Design review of an antibody Fv against a bacterial acyl carrier protein

The surface that this Fv covered on its target, a bacterial acyl carrier protein, consisted mainly of a helical face and the loop that follows it. The helix mixed aliphatic side chains with glutamates, and the loop placed acidic residues beside a phenylalanine and an isoleucine. All structures and outcomes described here were computed rather than measured, and real binding may differ.

Target sequence: MERLLEIVNDMFEESGRQPIDSLENSMHLRDDLNMDSLMLAELTVRIEAEYEVDIFENGIVQTIGEIISRIEGK

Starting design: VH: EVQLVQSGAEVKKPGSSVKVSCKASGGFIIYIDISWVRQAPGQGLEWMGAISAIKGRLNYAQKFQGRVTITADESTSTAYMELSSLRSEDTAVYYCARGIIADFYFDYWGQGTLVTVSS VL: NFMLTQPHSVSESPGKTVTISCTRSSGSDKKYYFQWYQQRPGSAPTTVIYEDTKRPSGVPDRFSGSIDSSSNSASLTISGLKTEDEADYYCQSGPSRFSDLVFGGGTKLTVL

Folding the sequences together gives this model.
């Protein structure tokens, strides 16, 4: 969770957005975090570099909790 | 503005191969997939496979596994689809289409390349 | 895998409303997004609906998408029909962008 927050905040700062204080499993990537398709593509690249997991390979991922499940191998 | 420009029409004999190119005029952004979709005369759309520009990952439709090869050249921003062992039923318009990795749809399509397979 | 079934053709008068159905065959409990593409004669397809209900920029709001989970189906609705809407329409669905993407057989819309 904390490392994922760092990844998200690094992306936000690089795109001129304010960092956020925390991530919660129920947060929606598009609706709550306001990520567009390019930001989501960037996120998957960074997650793969960090955790060696492609979060979009096997279905729809919409929330932070679903990302964590993919990272954890669930 | 992004445009996908494909190579010109081809006439091929049965048993030969065809290689169709698809150049992205705005360049490859690192987060795109290029898909290949064909349409036989008077028929619907049929997905053939895709390449991920970032990872070079490939996925082929089962129907074309073993006959289709999809590649990309990042330095020229060009994707290629090669179909081997051509038959008359491979006569179709072949489209390339682009999608951003996180998306479930194609945002740009090439103009299409007619491949005619005849004796 | 699954199949997507569309009516072969539909017709309606200018100014009216048409609905084109897309029914997924049985084969999965999982919900997948539906996309809709328009193809005018002699042209490449273009997207009119993605992720069940969303419109790309530039697509008029008279185009709308809906789903019915109980019947495992999606619908494209075009209100205020114009003669320029005469085209073939394809639905598409699948589990991910790297799976076998499945297209419906297409529906020819005639605007009389």
């Amino acid at each position: 969770m904390e490392r994922l927050l760092e990844i998200v905040n690094d992306m936000f700062e690089e795109s001129g957005r304010q960092p956020i204080d925390s991530l919660e499993n129920s947060m929606h990537l598009r609706d709550d975090l306001n990520m567009d398709s390019l930001m989501l593509a960037e996120l998957t690249v960074r997650i793969e570099a960090e955790y060696e997991v492609d979060i979009f390979e096997n279905g729809i991922v919409q929330t932070i909790g679903e990302i964590i499940s993919r990272i954890e191998g669930k | 503005e992004v445009q996908l420009v494909q190579s010109g029409a081809e006439v091929k004999k049965p048993g030969s191969s065809v290689k169709v190119s698809c150049k992205a005029s705005g360049g490859f952004i690192i987060y795109i997939d290029i898909s290949w979709v064909r349409q036989a005369p008077g028929q619907g759309l049929e997905w053939m496979g895709a390449i991920s520009a970032i990872k070079g990952r490939l996925n082929y439709a089962q129907k074309f596994q073993g006959r289709v090869t999809i590649t990309a050249d990042e330095s020229t921003s060009t994707a290629y689809m090669e179909l081997s062992s051509l038959r008359s039923e491979d006569t179709a318009v072949y489209y390339c289409a682009r999608g951003i990795i996180a998306d479930f749809y194609f945002d740009y399509w090439g103009q299409g390349t007619l491949v005619t397979v005849s004796s | 895998n699954f199949m997507l079934t569309q009516p072969h053709s539909v017709s309606e008068s200018p100014g009216k409303t048409v609905t084109i159905s897309c029914t997924r065959s049985s084969g999965s409990d999982k919900k997948y997004y539906f996309q809709w593409y328009q193809q005018r004669p002699g042209s490449a397809p273009t997207t009119v609906i993605y992720e069940d209900t969303k419109r790309p920029s530039g697509v008029p709001d008279r185009f709308s998408g809906s789903i019915d989970s109980s019947s495992n189906s999606a619908s494209l609705t075009i209100s205020g029909l114009k003669t320029e809407d005469e085209a073939d329409y394809y639905c598409q669905s699948g589990p991910s962008r790297f799976s076998d993407l499945v297209f419906g057989g297409g529906t020819k819309l005639t605007v009389l």

Residues are numbered sequentially along each chain, not by an antibody scheme. Binder residues carry the prefix VH or VL, and all others belong to the target.

In the starting model, CDR-H3 spanned helix and loop. VH I100 lay against S37 and L38, VH A102 against L40 and F56, and VH F104 against I60, while VH D103 formed a salt bridge with R30 and a hydrogen bond to S37. VH Y31 covered A41, E42 and V45. VH K55 paired with E48, VH R57 paired with D54 and E57, and VL Y33 met I60 and Q62. Each variant was built on and compared with the baseline, meaning the best design up to that point.

Variant 1 combined VL Y33->F with VL S96->M and was predicted to grip the target about as tightly as the baseline. The phenylalanine still rested on I60 but lacked the hydroxyl that had bonded to Q62. The serine had only brushed F56 and E57, and the methionine found no lasting partner, although VL F98 settled against E57. The bond to Q62 appeared dispensable in this setting. Neither substitution was kept.

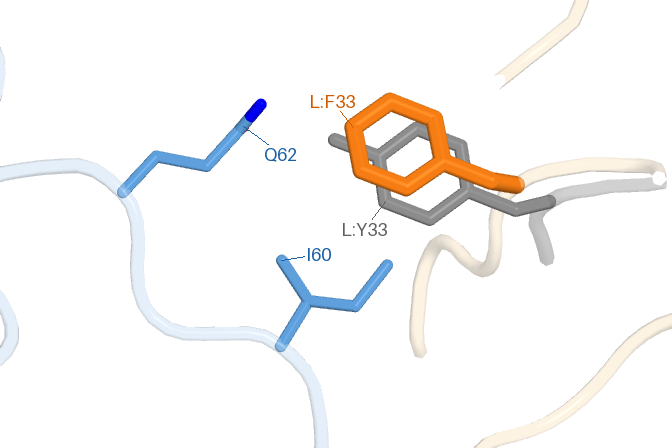
VL Y33->F beside target I60 and Q62, with the old side chain in gray, the new one in orange and target residues in blue. In every panel, a dashed line is a polar contact in that particular model; the description keeps to bonds found in a majority of the models.

For variant 2, VL S96->M alone, binding was expected to be on par with the baseline. The marginal contact with F56 and E57 again disappeared, and the longer, nonpolar side chain engaged nothing in its place, so there was apparently little lost or gained. The serine stayed.

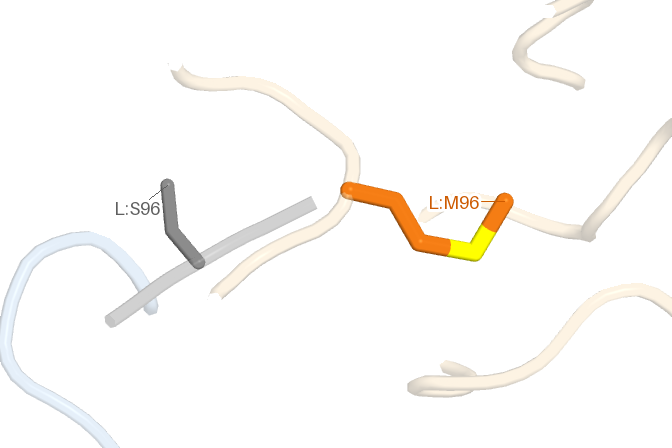
VL S96->M, with the old binder laid onto the new pose and no target residue near enough to draw.

Following VL P95->L in variant 3, predicted affinity was maintained. This CDR-L3 proline had grazed G59 and I60, whereas the leucine leaned on N58. A hydrocarbon side chain probably gained little from meeting a polar residue, and the baseline was unchanged.

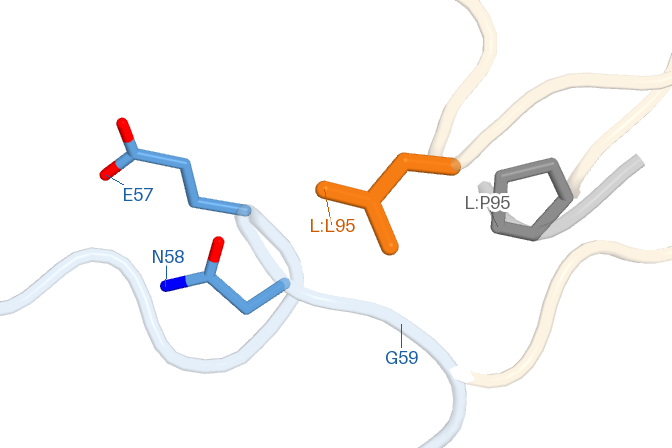
VL P95->L with target E57, N58 and G59.

Variant 4, VH R57->K with VL R97->S, had a roughly neutral influence on modelled binding. The CDR-H2 lysine kept the salt bridge to D54 and exchanged E57 for E48, while the CDR-L3 serine gave up the arginine's faint contact with D54 and F56. Either positive side chain seemed able to serve this acidic cluster from VH position 57. The pair was not carried forward.

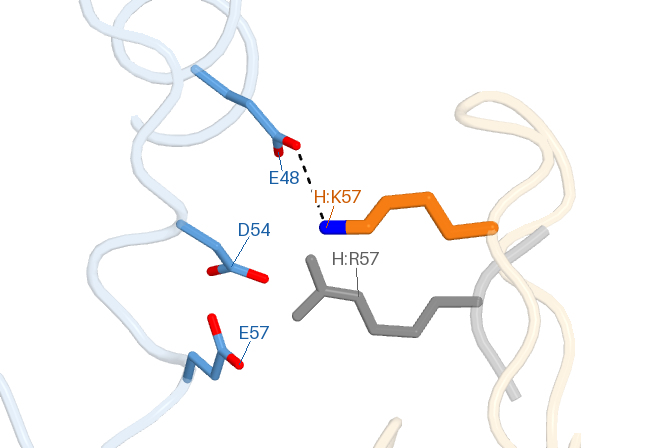
VH R57->K with target E48, D54 and E57.

With VL D52->N, variant 5 was predicted to hold the target about as firmly as the baseline. Neither the acid nor the amide made steady contact from this CDR-L2 position. Elsewhere, VL S96 gained a hydrogen bond to the E57 backbone without evident benefit, and the aspartate was retained.

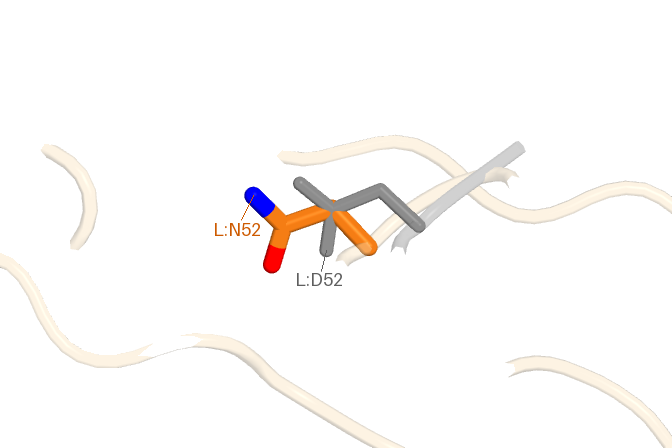
VL D52->N, with no target residue near enough to draw.

For variant 6, VH I100->N with VH I101->N, binding was expected to be weaker than the baseline's. VH I100 had lain against S37 and L38, and VH I101 had lightly touched A41 and T44. The variant could not be placed reliably on the target, so its contacts were unknown. Polar amides plausibly suited this largely nonpolar stretch of helix less well, though the loss could not be assigned to either substitution. Both isoleucines stayed.

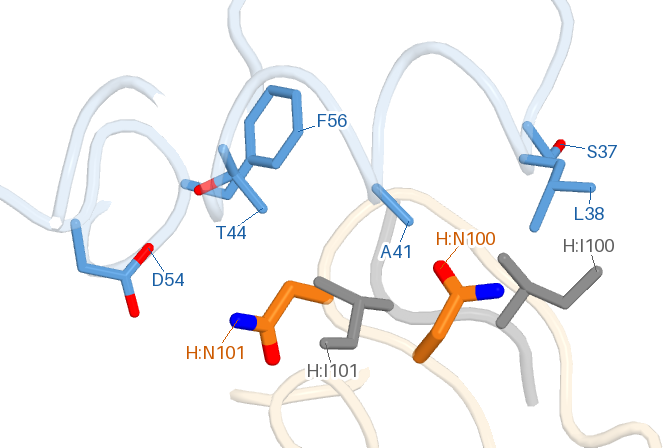
VH I100->N and VH I101->N with target S37, L38, A41, T44, D54 and F56.

After VL E51->Y and VL S96->N in variant 7, computed affinity stayed near the baseline's. The glutamate had scarcely reached R30, while the tyrosine lay against it and formed a hydrogen bond. The asparagine turned the serine's light touch on F56 and E57 into hydrogen bonds with their backbone. These bonds may only have repaid the cost of taking polar groups out of water. Neither substitution was adopted.

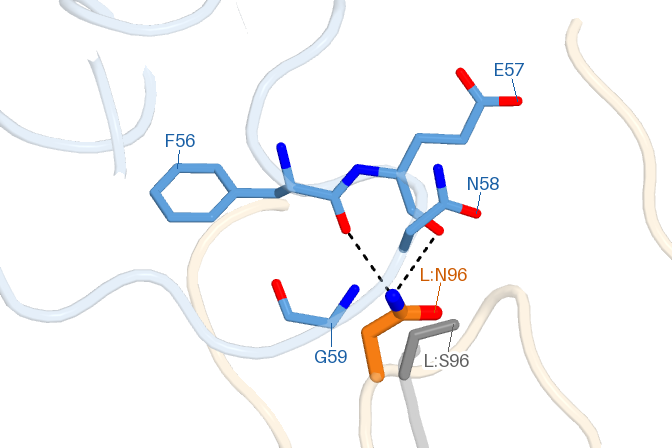
VL S96->N with target F56, E57, N58 and G59.

Variant 8, VH Y31->R with VH I54->R, disfavored predicted binding. The tyrosine had covered A41, E42 and V45, and the isoleucine had no steady contact. No dependable pose emerged for the variant. Although acidic residues lay nearby, losing the aromatic cover or crowding more positive charge around CDR-H2 could have outweighed any attraction. The two effects could not be separated, and the baseline stood.

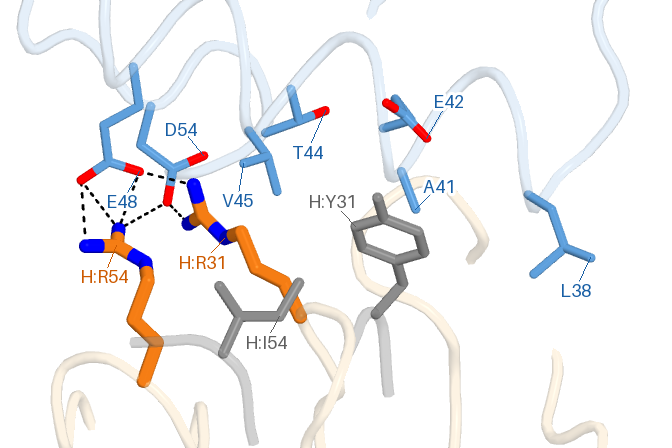
VH Y31->R and VH I54->R with target residues including A41, E42, V45 and E48.

Once VH D33->R was made in variant 9, the binder was predicted to grip the target more tightly than the baseline did. Neither residue made steady target contact from this CDR-H1 position, so direct contacts did not explain the gain. Elsewhere, VL K31 formed a backbone-to-backbone hydrogen bond with I60, and VL Y32 came to rest on N58. Reversing a negative charge may have suited the acidic target at longer range. This variant became the baseline.

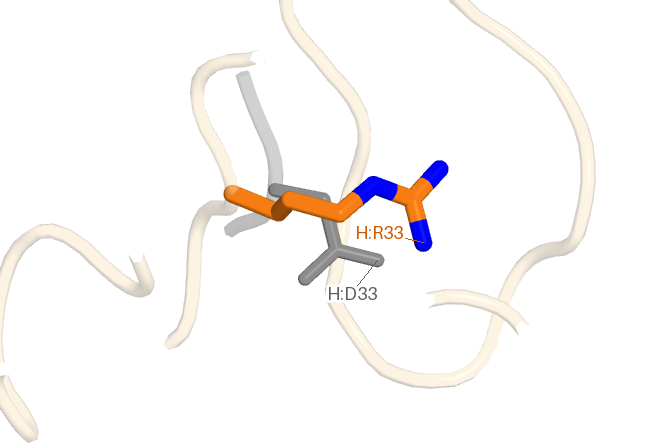
VH D33->R, with no target residue near enough to draw.

For variant 10, VL S99->D, binding was expected to be far weaker than the new baseline's. The CDR-L3 serine had no stable partner on the target, and the variant's placement was too uncertain to interpret. Repulsion from nearby E57 was a plausible cause, since a charge can act without touching. The substitution was dropped.

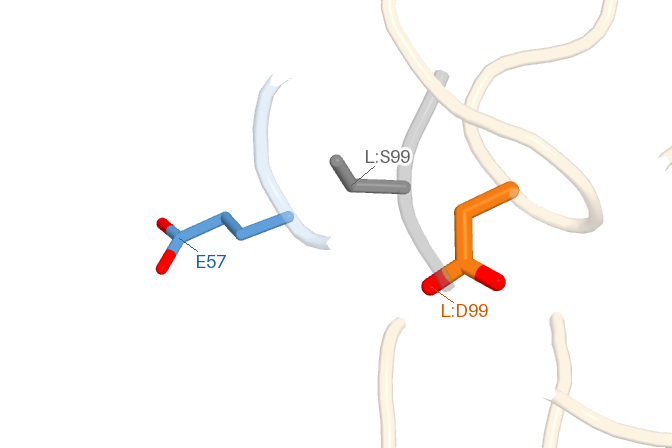
VL S99->D with target E57.

Following VL Y33->F and VL R97->N in variant 11, modelled affinity was maintained. The phenylalanine again kept I60 and lost the bond to Q62. In this baseline VL R97 formed a salt bridge with D54 and lay against F56, and the asparagine stayed against both while hydrogen bonding to D54 and E57. VH I101 also met T44, VL K30 bonded to N58, and VL S96 met F56. Gains and losses seemed to cancel, and the pair was not kept.

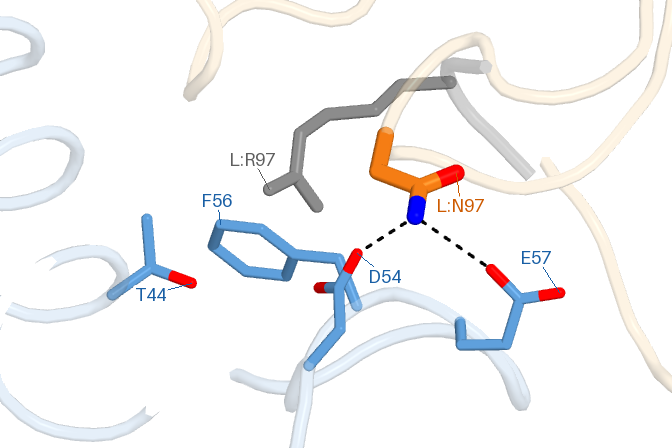
VL R97->N with target T44, D54, F56 and E57.

Variant 12, VH A102->I, was computed to disfavor binding. The alanine's methyl group had sat against L40 and A41, and with isoleucine the model gave no trustworthy arrangement of the complex. A larger, branched side chain probably did not fit so close to the helix. Alanine was retained.

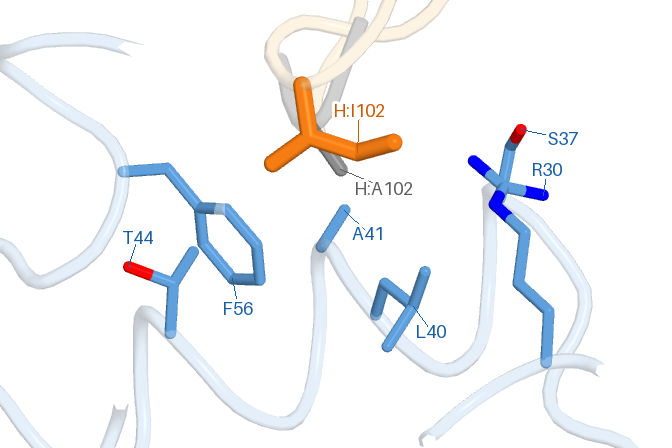
VH A102->I with target residues including L40, A41, T44 and F56.

With VL S96->K, variant 13 was predicted to hold the target more loosely than the baseline. The serine had just reached E57, and the lysine made no steady contact, even though VH I101 gained contact with T44 and VH F104 with I60. The contacts did not account for the loss, particularly as methionine had been equally unengaged here without penalty on the earlier baseline. The lysine was set aside.

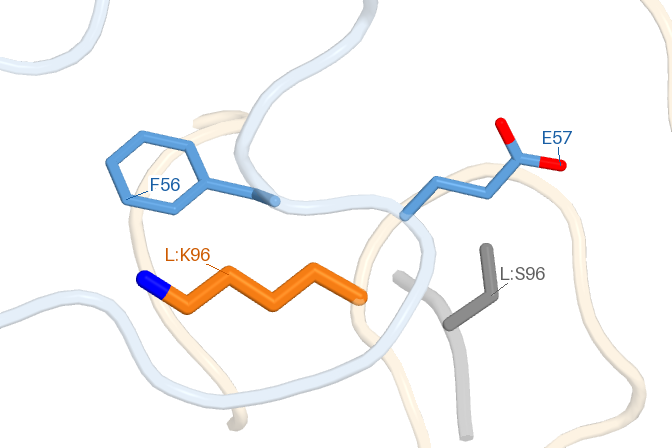
VL S96->K with target F56 and E57.

For variant 14, VH K55->L, binding was expected to be far stronger than the baseline's. The lysine, paired with E48 at the start, by now only lay against V45. The leucine touched V45 and E48 lightly, and its neighbor VH I54 moved onto V45. Removing an unpaired charge beside a valine may have let CDR-H2 settle on the helix. The contacts explained the size of the gain poorly, however, since VL K31 and VL Y32 lost their holds on I60 and N58, and VL K54 approached the like-charged R30. This became the baseline, with VH R33 retained.

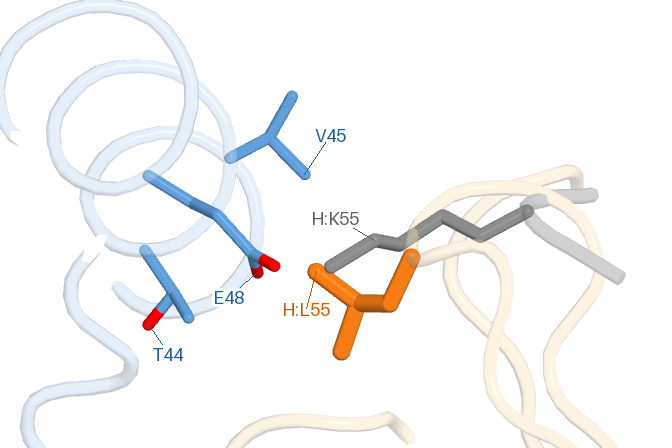
VH K55->L with target T44, V45 and E48, the old binder laid onto the new pose.

After VH R57->E in variant 15, predicted affinity fell far below the baseline's. The arginine had formed a salt bridge with D54, and the glutamate put a negative charge against that same aspartate. Together with the tolerance of lysine in variant 4, this suggested that the position depended on positive charge. Arginine stayed.

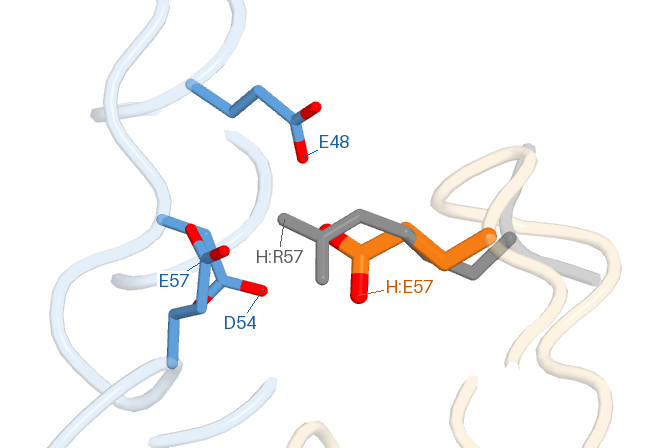
VH R57->E with target E48, D54 and E57.

Variant 16, VH F104->Y with VL R97->S, favored binding in the prediction. In the baseline the phenylalanine only skimmed F56 and G59, whereas the tyrosine lay against F56 and I60 and hydrogen bonded to the V61 backbone. The serine gave up the arginine's contacts with D54 and F56. VH R33 now formed a salt bridge with D54, as VH R57 lost its own. VH Y31 bonded to E42, VH L55 closed onto V45, VH A102 left A41, and VL K54 moved clear of R30. A ring with a hydroxyl plausibly suited a loop offering both nonpolar side chains and free backbone, but neither substitution was tested alone, so the credit belonged to the pair. Both were kept.

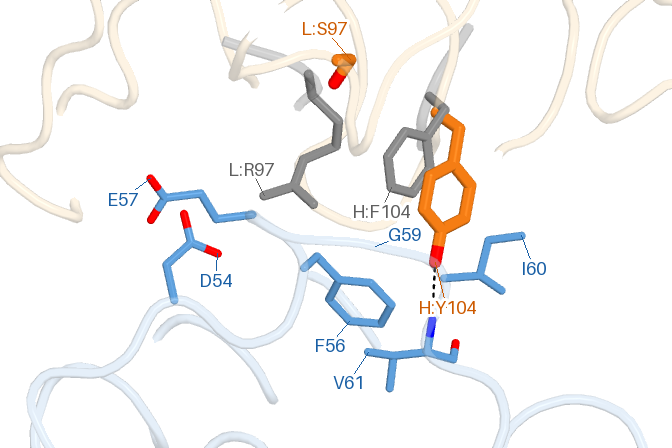
VH F104->Y and VL R97->S with target D54, F56, E57, G59, I60 and V61.

Variant 16 was the best design overall, carrying VH D33->R, VH K55->L, VH F104->Y and VL R97->S. It was predicted to bind far more strongly than the starting design, and its interface was modelled with confidence.

Final design: VH: EVQLVQSGAEVKKPGSSVKVSCKASGGFIIYIRISWVRQAPGQGLEWMGAISAILGRLNYAQKFQGRVTITADESTSTAYMELSSLRSEDTAVYYCARGIIADYYFDYWGQGTLVTVSS VL: NFMLTQPHSVSESPGKTVTISCTRSSGSDKKYYFQWYQQRPGSAPTTVIYEDTKRPSGVPDRFSGSIDSSSNSASLTISGLKTEDEADYYCQSGPSSFSDLVFGGGTKLTVL

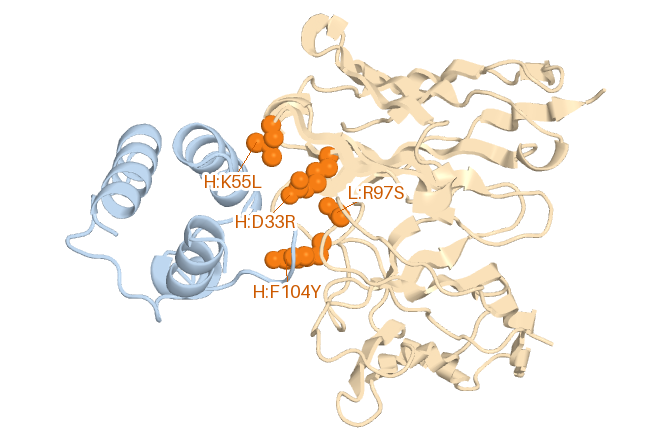
The final complex, with the target in pale blue, the binder in pale orange and side chains that differ from the start as orange spheres.

On the helix, the predictions favored close, largely nonpolar cover: VH Y31 over L38, A41 and E42, VH I100 and VH I101 between S37 and T44, and VH I54 and VH L55 at V45. They preferred the small VH A102 against L40 and F56. VH D103 paired with R30 in both the starting and final models but was never varied.

On the loop, they favored aromatic rings at I60, from VL Y33 and VH Y104, the latter also reaching the V61 backbone in a design that included VL S97. The acidic cluster was best met by positive side chains, with VH R33 at D54 and VH R57 at E48 and E57. Small, neutral VL S96 and VL S99 bonded to the E57 backbone.

The largest predicted losses came from acids at VH position 57 and VL position 99. Also disfavored were extra bulk at VH position 102 and asparagines together at VH positions 100 and 101. Positive charge was no general remedy for this acidic target: lysine at VL position 96 and paired arginines at VH positions 31 and 54 lowered predicted binding, and at VH position 55 the predictions much preferred leucine to lysine.